Biochemist: Our target is a viral HNH nuclease domain-containing protein.

Target sequence: MKPQLTKEFLEKYLELREDILYWKPRETNKGGFNTRFAGKPVGAVNGNGYLCFRLNVEGYRWELRNHVVIFCLYYGYYPTKTVDHKDTNKLNNHPLNLRESTDAGNAQNRGAGKNNTHGHKNLEPLSSGNWRVRITHNGTVYRSSAMPLEKALEHRDIKLKEFHGEYANNGE

Starting minibinder sequence: MITEIKEIEISEDGKDFLILVKDDDGDEFKIEAEVYENEDGEPYLMGFVYDEDGESAATANSSVKDVNITPEEAVELVDKYFEQ

Folding the sequences together gives this model.
Amino acid sequence: MKPQLTKEFLEKYLELREDILYWKPRETNKGGFNTRFAGKPVGAVNGNGYLCFRLNVEGYRWELRNHVVIFCLYYGYYPTKTVDHKDTNKLNNHPLNLRESTDAGNAQNRGAGKNNTHGHKNLEPLSSGNWRVRITHNGTVYRSSAMPLEKALEHRDIKLKEFHGEYANNGE
Amino acid sequence: MITEIKEIEISEDGKDFLILVKDDDGDEFKIEAEVYENEDGEPYLMGFVYDEDGESAATANSSVKDVNITPEEAVELVDKYFEQ
Repeated sequence: MKPQLTKEFLEKYLELREDILYWKPRETNKGGFNTRFAGKPVGAVNGNGYLCFRLNVEGYRWELRNHVVIFCLYYGYYPTKTVDHKDTNKLNNHPLNLRESTDAGNAQNRGAGKNNTHGHKNLEPLSSGNWRVRITHNGTVYRSSAMPLEKALEHRDIKLKEFHGEYANNGE
Repeated sequence: MITEIKEIEISEDGKDFLILVKDDDGDEFKIEAEVYENEDGEPYLMGFVYDEDGESAATANSSVKDVNITPEEAVELVDKYFEQ
């Protein structure tokens, strides 16, 4: 059975000093690895600016972000909601710069950080989870049938090209 | 320093590698390398290093010119990350 991520479990492998996670030495020295990495900082910055690592121990594997683990080690529990950075600096992982979002904060972070308020130009979200293309052209409104988002995006691009190809005044 | 690549496994899409290597002390370890584009379309490599028992030991990153790198290039980039 996969172990729970707890402070006690994580402390077997990791040590928090201020705002940096460090690898603890392993029980056996595995050639150069303990010499190279024990006592050194954990993780590397991913392409989206988060410090992250994998923990593959005891036959199990986790993909982790340093700030979430730091939160756990400092506050004593593994968060069930998003942990964000109070100063918006993704590399400032000091525990006092970290907060666990509320349910409303989770939705706000997910929407506000990456997408605008409704997500997609010329698309209309439906309560079914499907989407509809909506384009105003020559004073009339074109509406497509409902379809999954991926298809709606493709359909929108086709229809925009069709409509704008005749009457487009194409600025930047 | 990595001196030998012993085994290479490549994902169907060519962007994930599992690579068994040997260093200059004769120790074997594994590198999982993932090549992807970030949210801004910039190509990146993440390298996850495991000891000979398969336990996590280190993490590396590198920018790359495009996502079509070889496993040999991935090993070189990971090794270089840890030499500094």

Every structure and effect on binding here comes from computation, not experiment.

How would you characterise the impact of the binder mutations F29I and E39Y on the bound state?

Structural biologist: It is predicted to be greatly destabilised. The binder's Phe29 has no steady target contact, while its loop residue Glu39 rests against target Asn48 and hydrogen-bonds to it through the backbone. The variant cannot be placed reliably on the target, so its contacts offer no explanation. We keep the starting sequence as the working design.

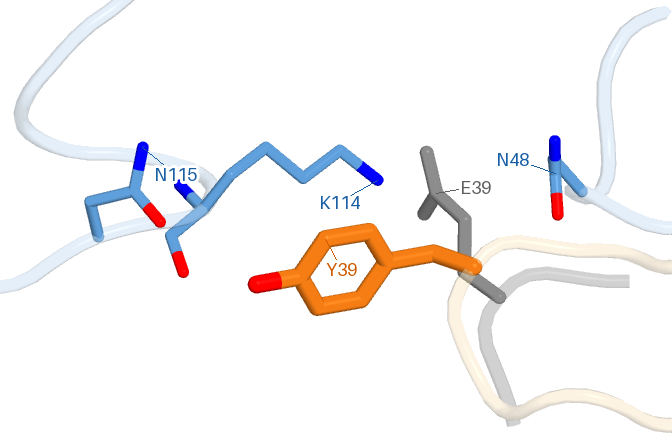
E39Y is overlaid on the earlier pose, with the old side chain gray, the new one orange, and target Asn48, Lys114 and Asn115 blue. These views use one predicted model apiece and draw its polar contacts as dashes; the text goes by what most predictions agree on, which may be fewer bonds.

Biochemist: With F29M and A58S, does the binder become less sticky toward the target?

Structural biologist: Yes, less sticky in the prediction. Binder Met29 reaches target Arg36, and Ser58 keeps alanine's contact with target Phe37, but binder Met46 loses target Ala44 and Val45. A polar hydroxyl may suit the phenyl ring poorly, though neither mutation is tested alone.

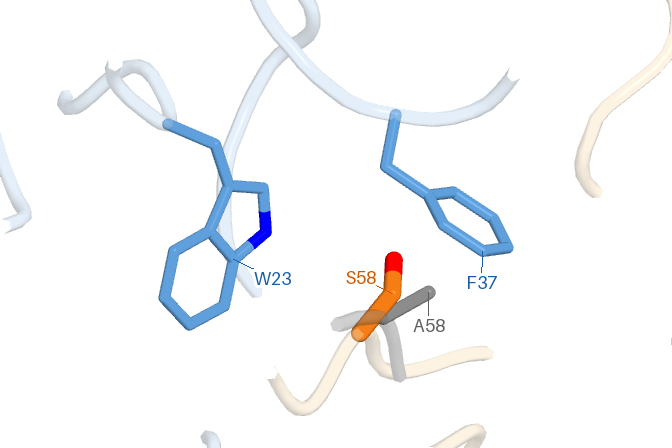
A58S is shown with target Trp23 and Phe37.

Biochemist: Do E39D and S63A help or hurt?

Structural biologist: They help predicted binding, and both enter the working design. The shorter Asp39 keeps the same contacts with target Asn48, and binder position 63 has no steady contact before or after. Elsewhere, binder Asp27 gains a salt bridge to target Arg36, and binder Glu52 meets target Gly31. The benefit may be indirect, and I can't assign it to either mutation.

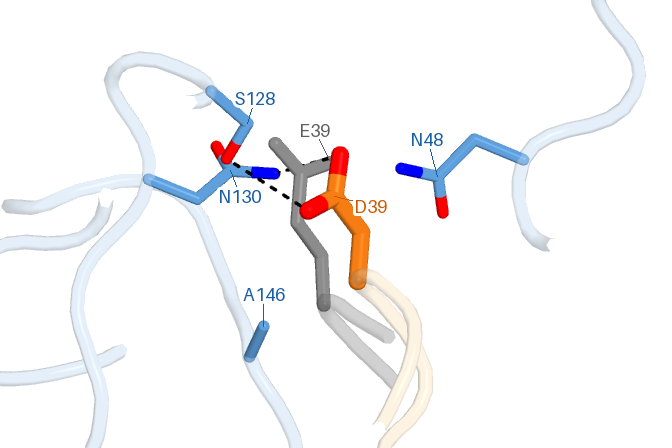
E39D is shown with target Asn48, Ser128 and Asn130, the old binder overlaid on the new pose.

Biochemist: Does N61A cost us anything in binding?

Structural biologist: No, it is predicted to gain binding, so we carry it forward. Binder Asn61, on the fifth strand, lies against target Ala44 and hydrogen-bonds to the backbone of target Val45; alanine only grazes them. Binder Tyr81 now meets Ala44 in place of binder Thr59, and the binder gains a contact with target Lys30 while losing one with Gly31. Perhaps the amide's hydrogen bond doesn't repay the cost of shedding water, and a methyl group lets its neighbours settle better.

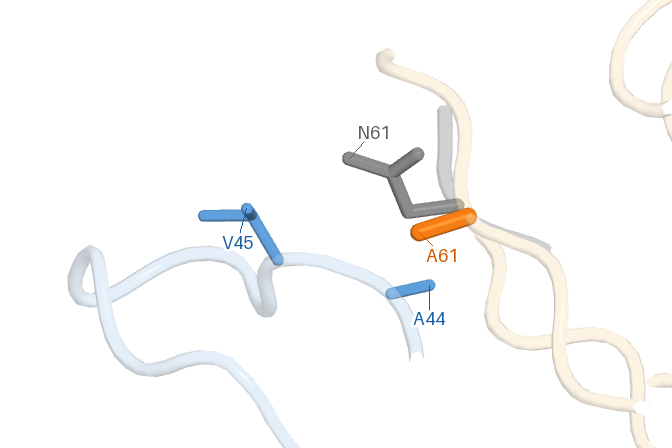
N61A is shown with target Ala44 and Val45.

Biochemist: Is the variant with N38D and D39E an improvement over the working design?

Structural biologist: No, it's a large predicted step backward. Binder Asn38 hydrogen-bonds to the backbone of target Gly47, whereas Asp38 hardly reaches it. Binder Glu39 loses hold of target Asn48, and the binder shifts. Aspartate lacks asparagine's hydrogen-bond donor, which could explain the loosening of this edge.

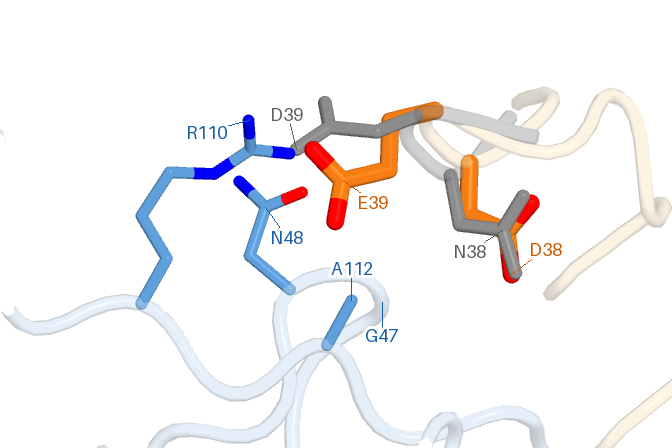
N38D and D39E appear with target Gly47 and Asn48, the old binder overlaid on the new pose.

Biochemist: What do Y36K and D39E do to the bound state?

Structural biologist: They destabilise it in the model. Binder Tyr36, on the third strand, only brushes target Arg54, and lysine finds no steady partner. Binder Glu39 keeps its contacts with target Asn48 this time, but binder Tyr50 loses a hydrogen bond to target Arg61. A positive charge may be unwelcome near those arginines.

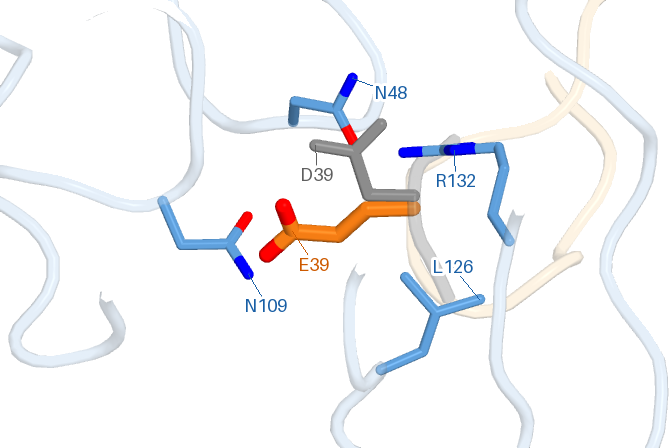
D39E appears with target Asn48, Asn109 and Arg132, the old binder overlaid on the new pose.

Biochemist: Does S56Y make the binder less sticky?

Structural biologist: Yes, it is predicted to be far less sticky. From its loop, binder Ser56 hydrogen-bonds to the backbone of target Arg54 and Asn56, while its own backbone bonds to target Arg26 and Asn56. Tyrosine lies against target Trp23 and Arg54, but of those bonds it retains only the backbone pairing with Asn56, and the binder moves. Serine probably fits because its hydroxyl sits close to the main chain; tyrosine holds its hydroxyl at the far end of a bulky ring.

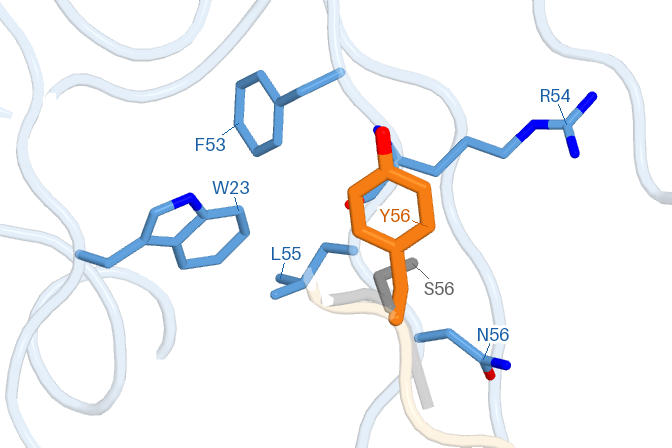
S56Y is shown with target Trp23, Arg54 and Asn56, the old binder overlaid on the new pose.

Biochemist: Does A60Y help or hurt?

Structural biologist: It hurts predicted binding badly. At this position on the binder's fifth strand, both residues merely skim target Ala44. Binder Tyr81 loses its contact with Ala44, while binder Thr59 gains a hydrogen bond to the backbone of target Arg54. These changes don't explain so large a drop; the ring might crowd the binder's own fold.

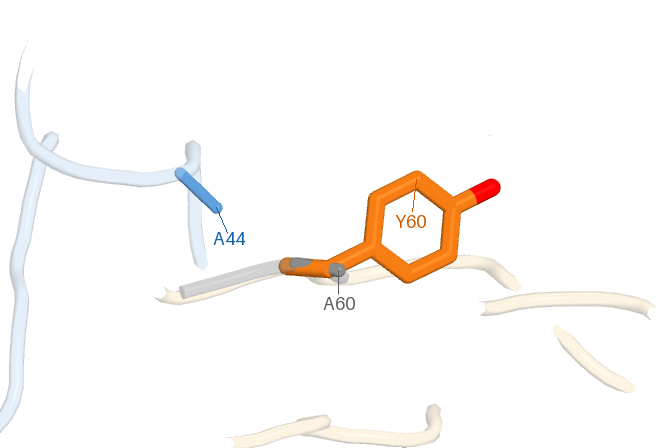
A60Y is shown with target Ala44, the old binder overlaid on the new pose.

Biochemist: Do D24E and T59L cost us any binding?

Structural biologist: Yes, the computed loss is large. Binder Asp24 forms a salt bridge with target Arg36 that glutamate doesn't keep. Binder Thr59 nestles against target Gly43 and Phe53, whereas leucine only grazes target Ala44, and the binder changes position. Shape may matter more here than added hydrophobicity, though either mutation could be responsible.

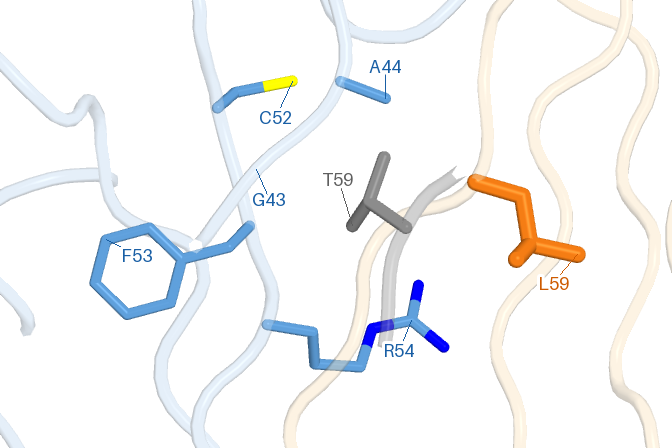
T59L is shown with target Gly43, Ala44 and Phe53.

Biochemist: Does combining D27N, D39E and F48Y improve on the working design?

Structural biologist: No, it's a step backward in the prediction. Binder Asp27 sits against target Gly31 and Gly32, and the neutral asparagine lets go. Binder Glu39 still meets target Asn48, and Tyr48, like phenylalanine, lies against target Arg54. The binder also shifts, and its Tyr44 leaves target Asn46. Losing the glycine loop is a plausible cause, but isn't isolated.

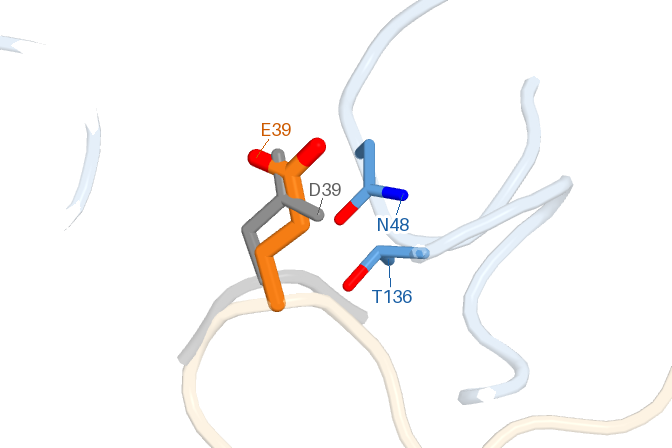
D39E appears with target Asn48 and Thr136, the old binder overlaid on the new pose.

Biochemist: How do G47F, V49A and A61I affect the bound state?

Structural biologist: The modelled complex is strongly destabilised. Binder position 47 makes no steady target contact either way, Ala49 still touches target Phe37, and Ile61 scarcely reaches target Ala44. The binder moves, losing its Glu55 salt bridge to target Arg26 and its Ser56 bond to the backbone of target Arg54. The added bulk may displace useful contacts while supplying none itself.

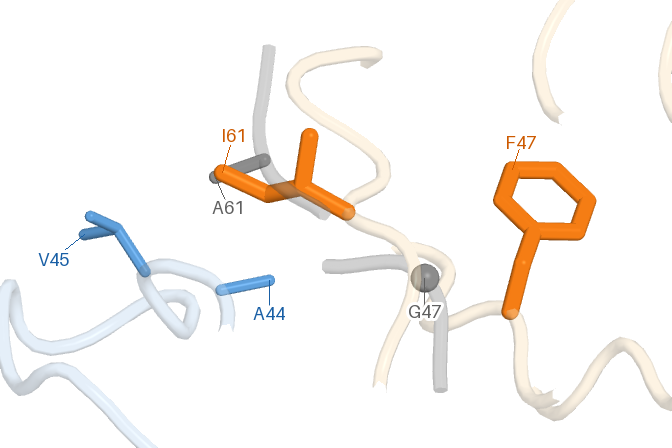
A61I and G47F are shown with target Ala44 and Val45.

Biochemist: With N38H, V49L and D51H, is the binder less sticky?

Structural biologist: Yes, we'd expect it to be much less sticky. In the working design, Asn38 bonds to the backbone of target Gly47, Val49 touches target Phe37, and Asp51 pairs with target Arg26 and rests on Lys30. Histidine at 51 removes a negative charge beside those basic residues, which may matter, but no dependable bound arrangement emerges to check that against.

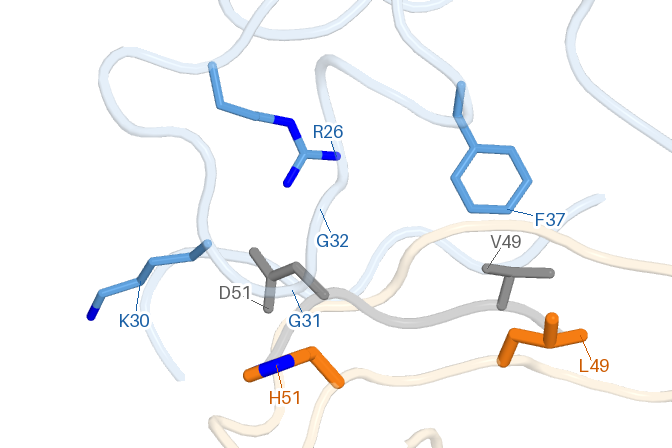
D51H and V49L are shown with target Arg26, Lys30 and Phe37.

Biochemist: Do A58S, T59V and A61L help or hurt?

Structural biologist: They hurt predicted binding greatly. All lie on the binder's fifth strand: Ser58 stays against target Phe37, Val59 keeps target Gly43 and Phe53 and adds Ala44, and Leu61 only brushes Ala44. Despite some new contacts, the shifted binder loses those of its Tyr50 with target Arg54 and Asn56, and of its Glu55 with target Arg26. Local packing can evidently survive while the wider fit suffers.

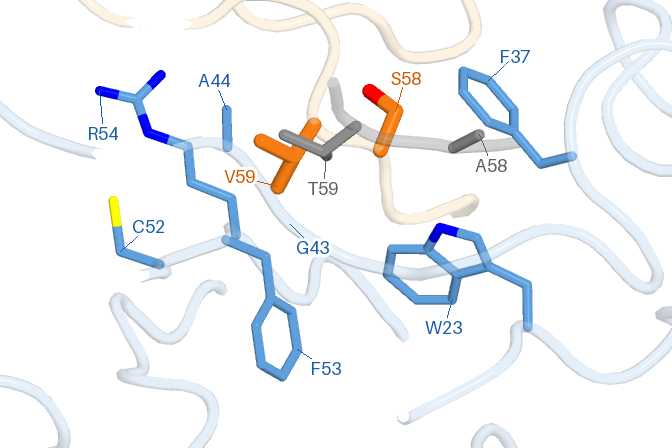
T59V and A58S are shown with target Phe37, Gly43, Ala44 and Phe53.

Biochemist: Is there a cost in binding with V49M, E52N and A58M?

Structural biologist: Yes, a large predicted one. Both methionines touch target Phe37, as the smaller residues already do, so they may crowd it. Binder Asn52 loses glutamate's contact with target Lys30, and binder Tyr50 leaves target Arg54 and Arg61. Binder Glu34 also ends up near target Glu63, where like charges could repel.

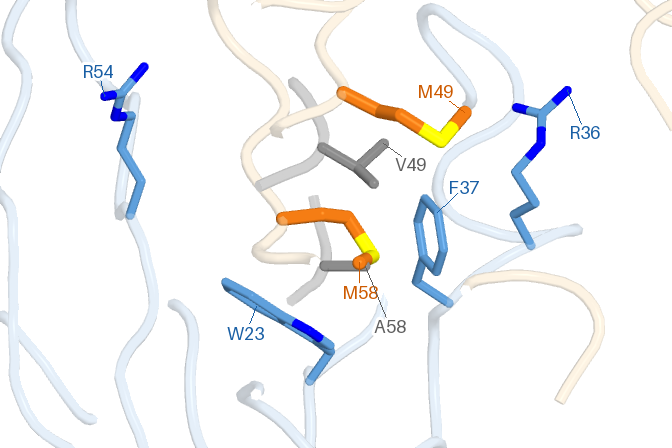
A58M and V49M are shown with target Trp23, Arg36 and Phe37.

Biochemist: Is the variant with E28V, F48Y and A57M an improvement over the working design?

Structural biologist: Yes, a predicted improvement, and all three are kept. Binder Met57 preserves alanine's backbone bond to target Trp23 and its packing with target Phe33 and Phe37, and extends to target Gly31. Binder position 28 still only skims Gly31, and Tyr48 stays against target Arg54. Binder Glu52 and Thr59 gain hydrogen bonds to the backbone of target Gly31 and Arg54 respectively, though Thr59 leaves target Gly43. Flexible methionine may fill the space beside the aromatic rings better, but no variant tests it alone.

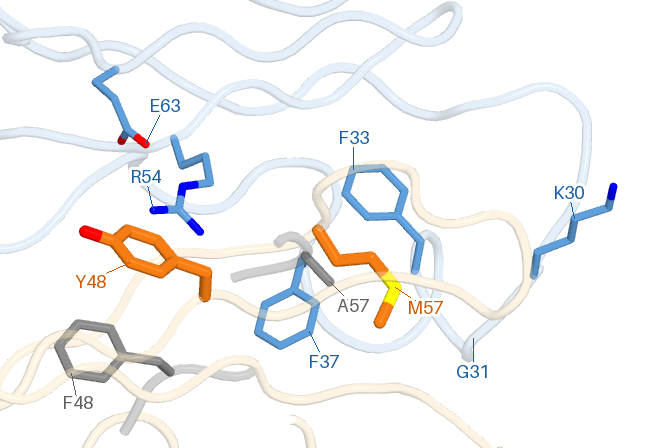
A57M and F48Y are shown with target Gly31, Phe33, Phe37 and Arg54.

Biochemist: Which design is best overall?

Structural biologist: That one, carrying E28V, E39D, F48Y, A57M, N61A and S63A. It is predicted to bind far better than the starting design, and its interface is modelled with confidence.

Final sequence: MITEIKEIEISEDGKDFLILVKDDDGDVFKIEAEVYENDDGEPYLMGYVYDEDGESMATAASAVKDVNITPEEAVELVDKYFEQ

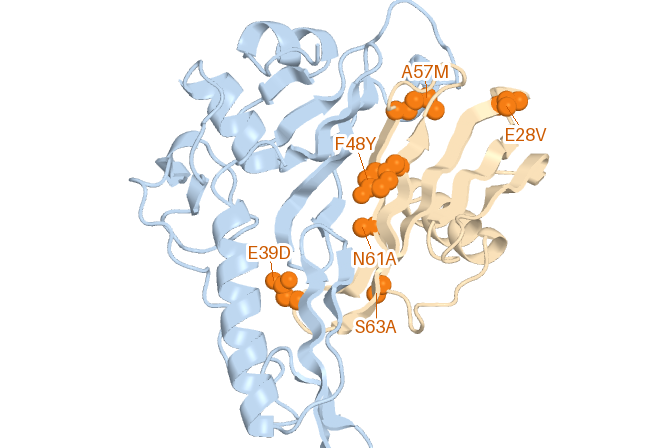
The whole final complex shows the target in pale blue and the binder in pale orange, with side chains that differ from the start as orange spheres.

Biochemist: So what does this target want from a binder?

Structural biologist: The predictions favor a close fit along the target's strand from Phe53 to Asn56, with binder Ser56 and Thr59 offering small hydroxyl side chains to its backbone. Beside it, target Phe33 and Phe37 take nonpolar cover from binder Met57, Ala58 and Phe82. Target Arg54 and Arg61 are met by acidic and aromatic binder residues: Glu32, Glu34, Tyr48 and Tyr50. Further acids, binder Asp23, Asp53 and Glu55, pair with target Arg36, Lys30 and Arg26 respectively, while binder Asn38 and Asp39 hold the target's Gly47 and Asn48 loop.

The clearest lessons come from single mutations: the predictions favor alanine over asparagine at binder position 61, and disfavor tyrosine at 56 or 60. Combined mutations argue more tentatively against enlarging binder positions 49, 58, 59 or 61, replacing Asn38, or removing acids that face the target's loop around Lys30.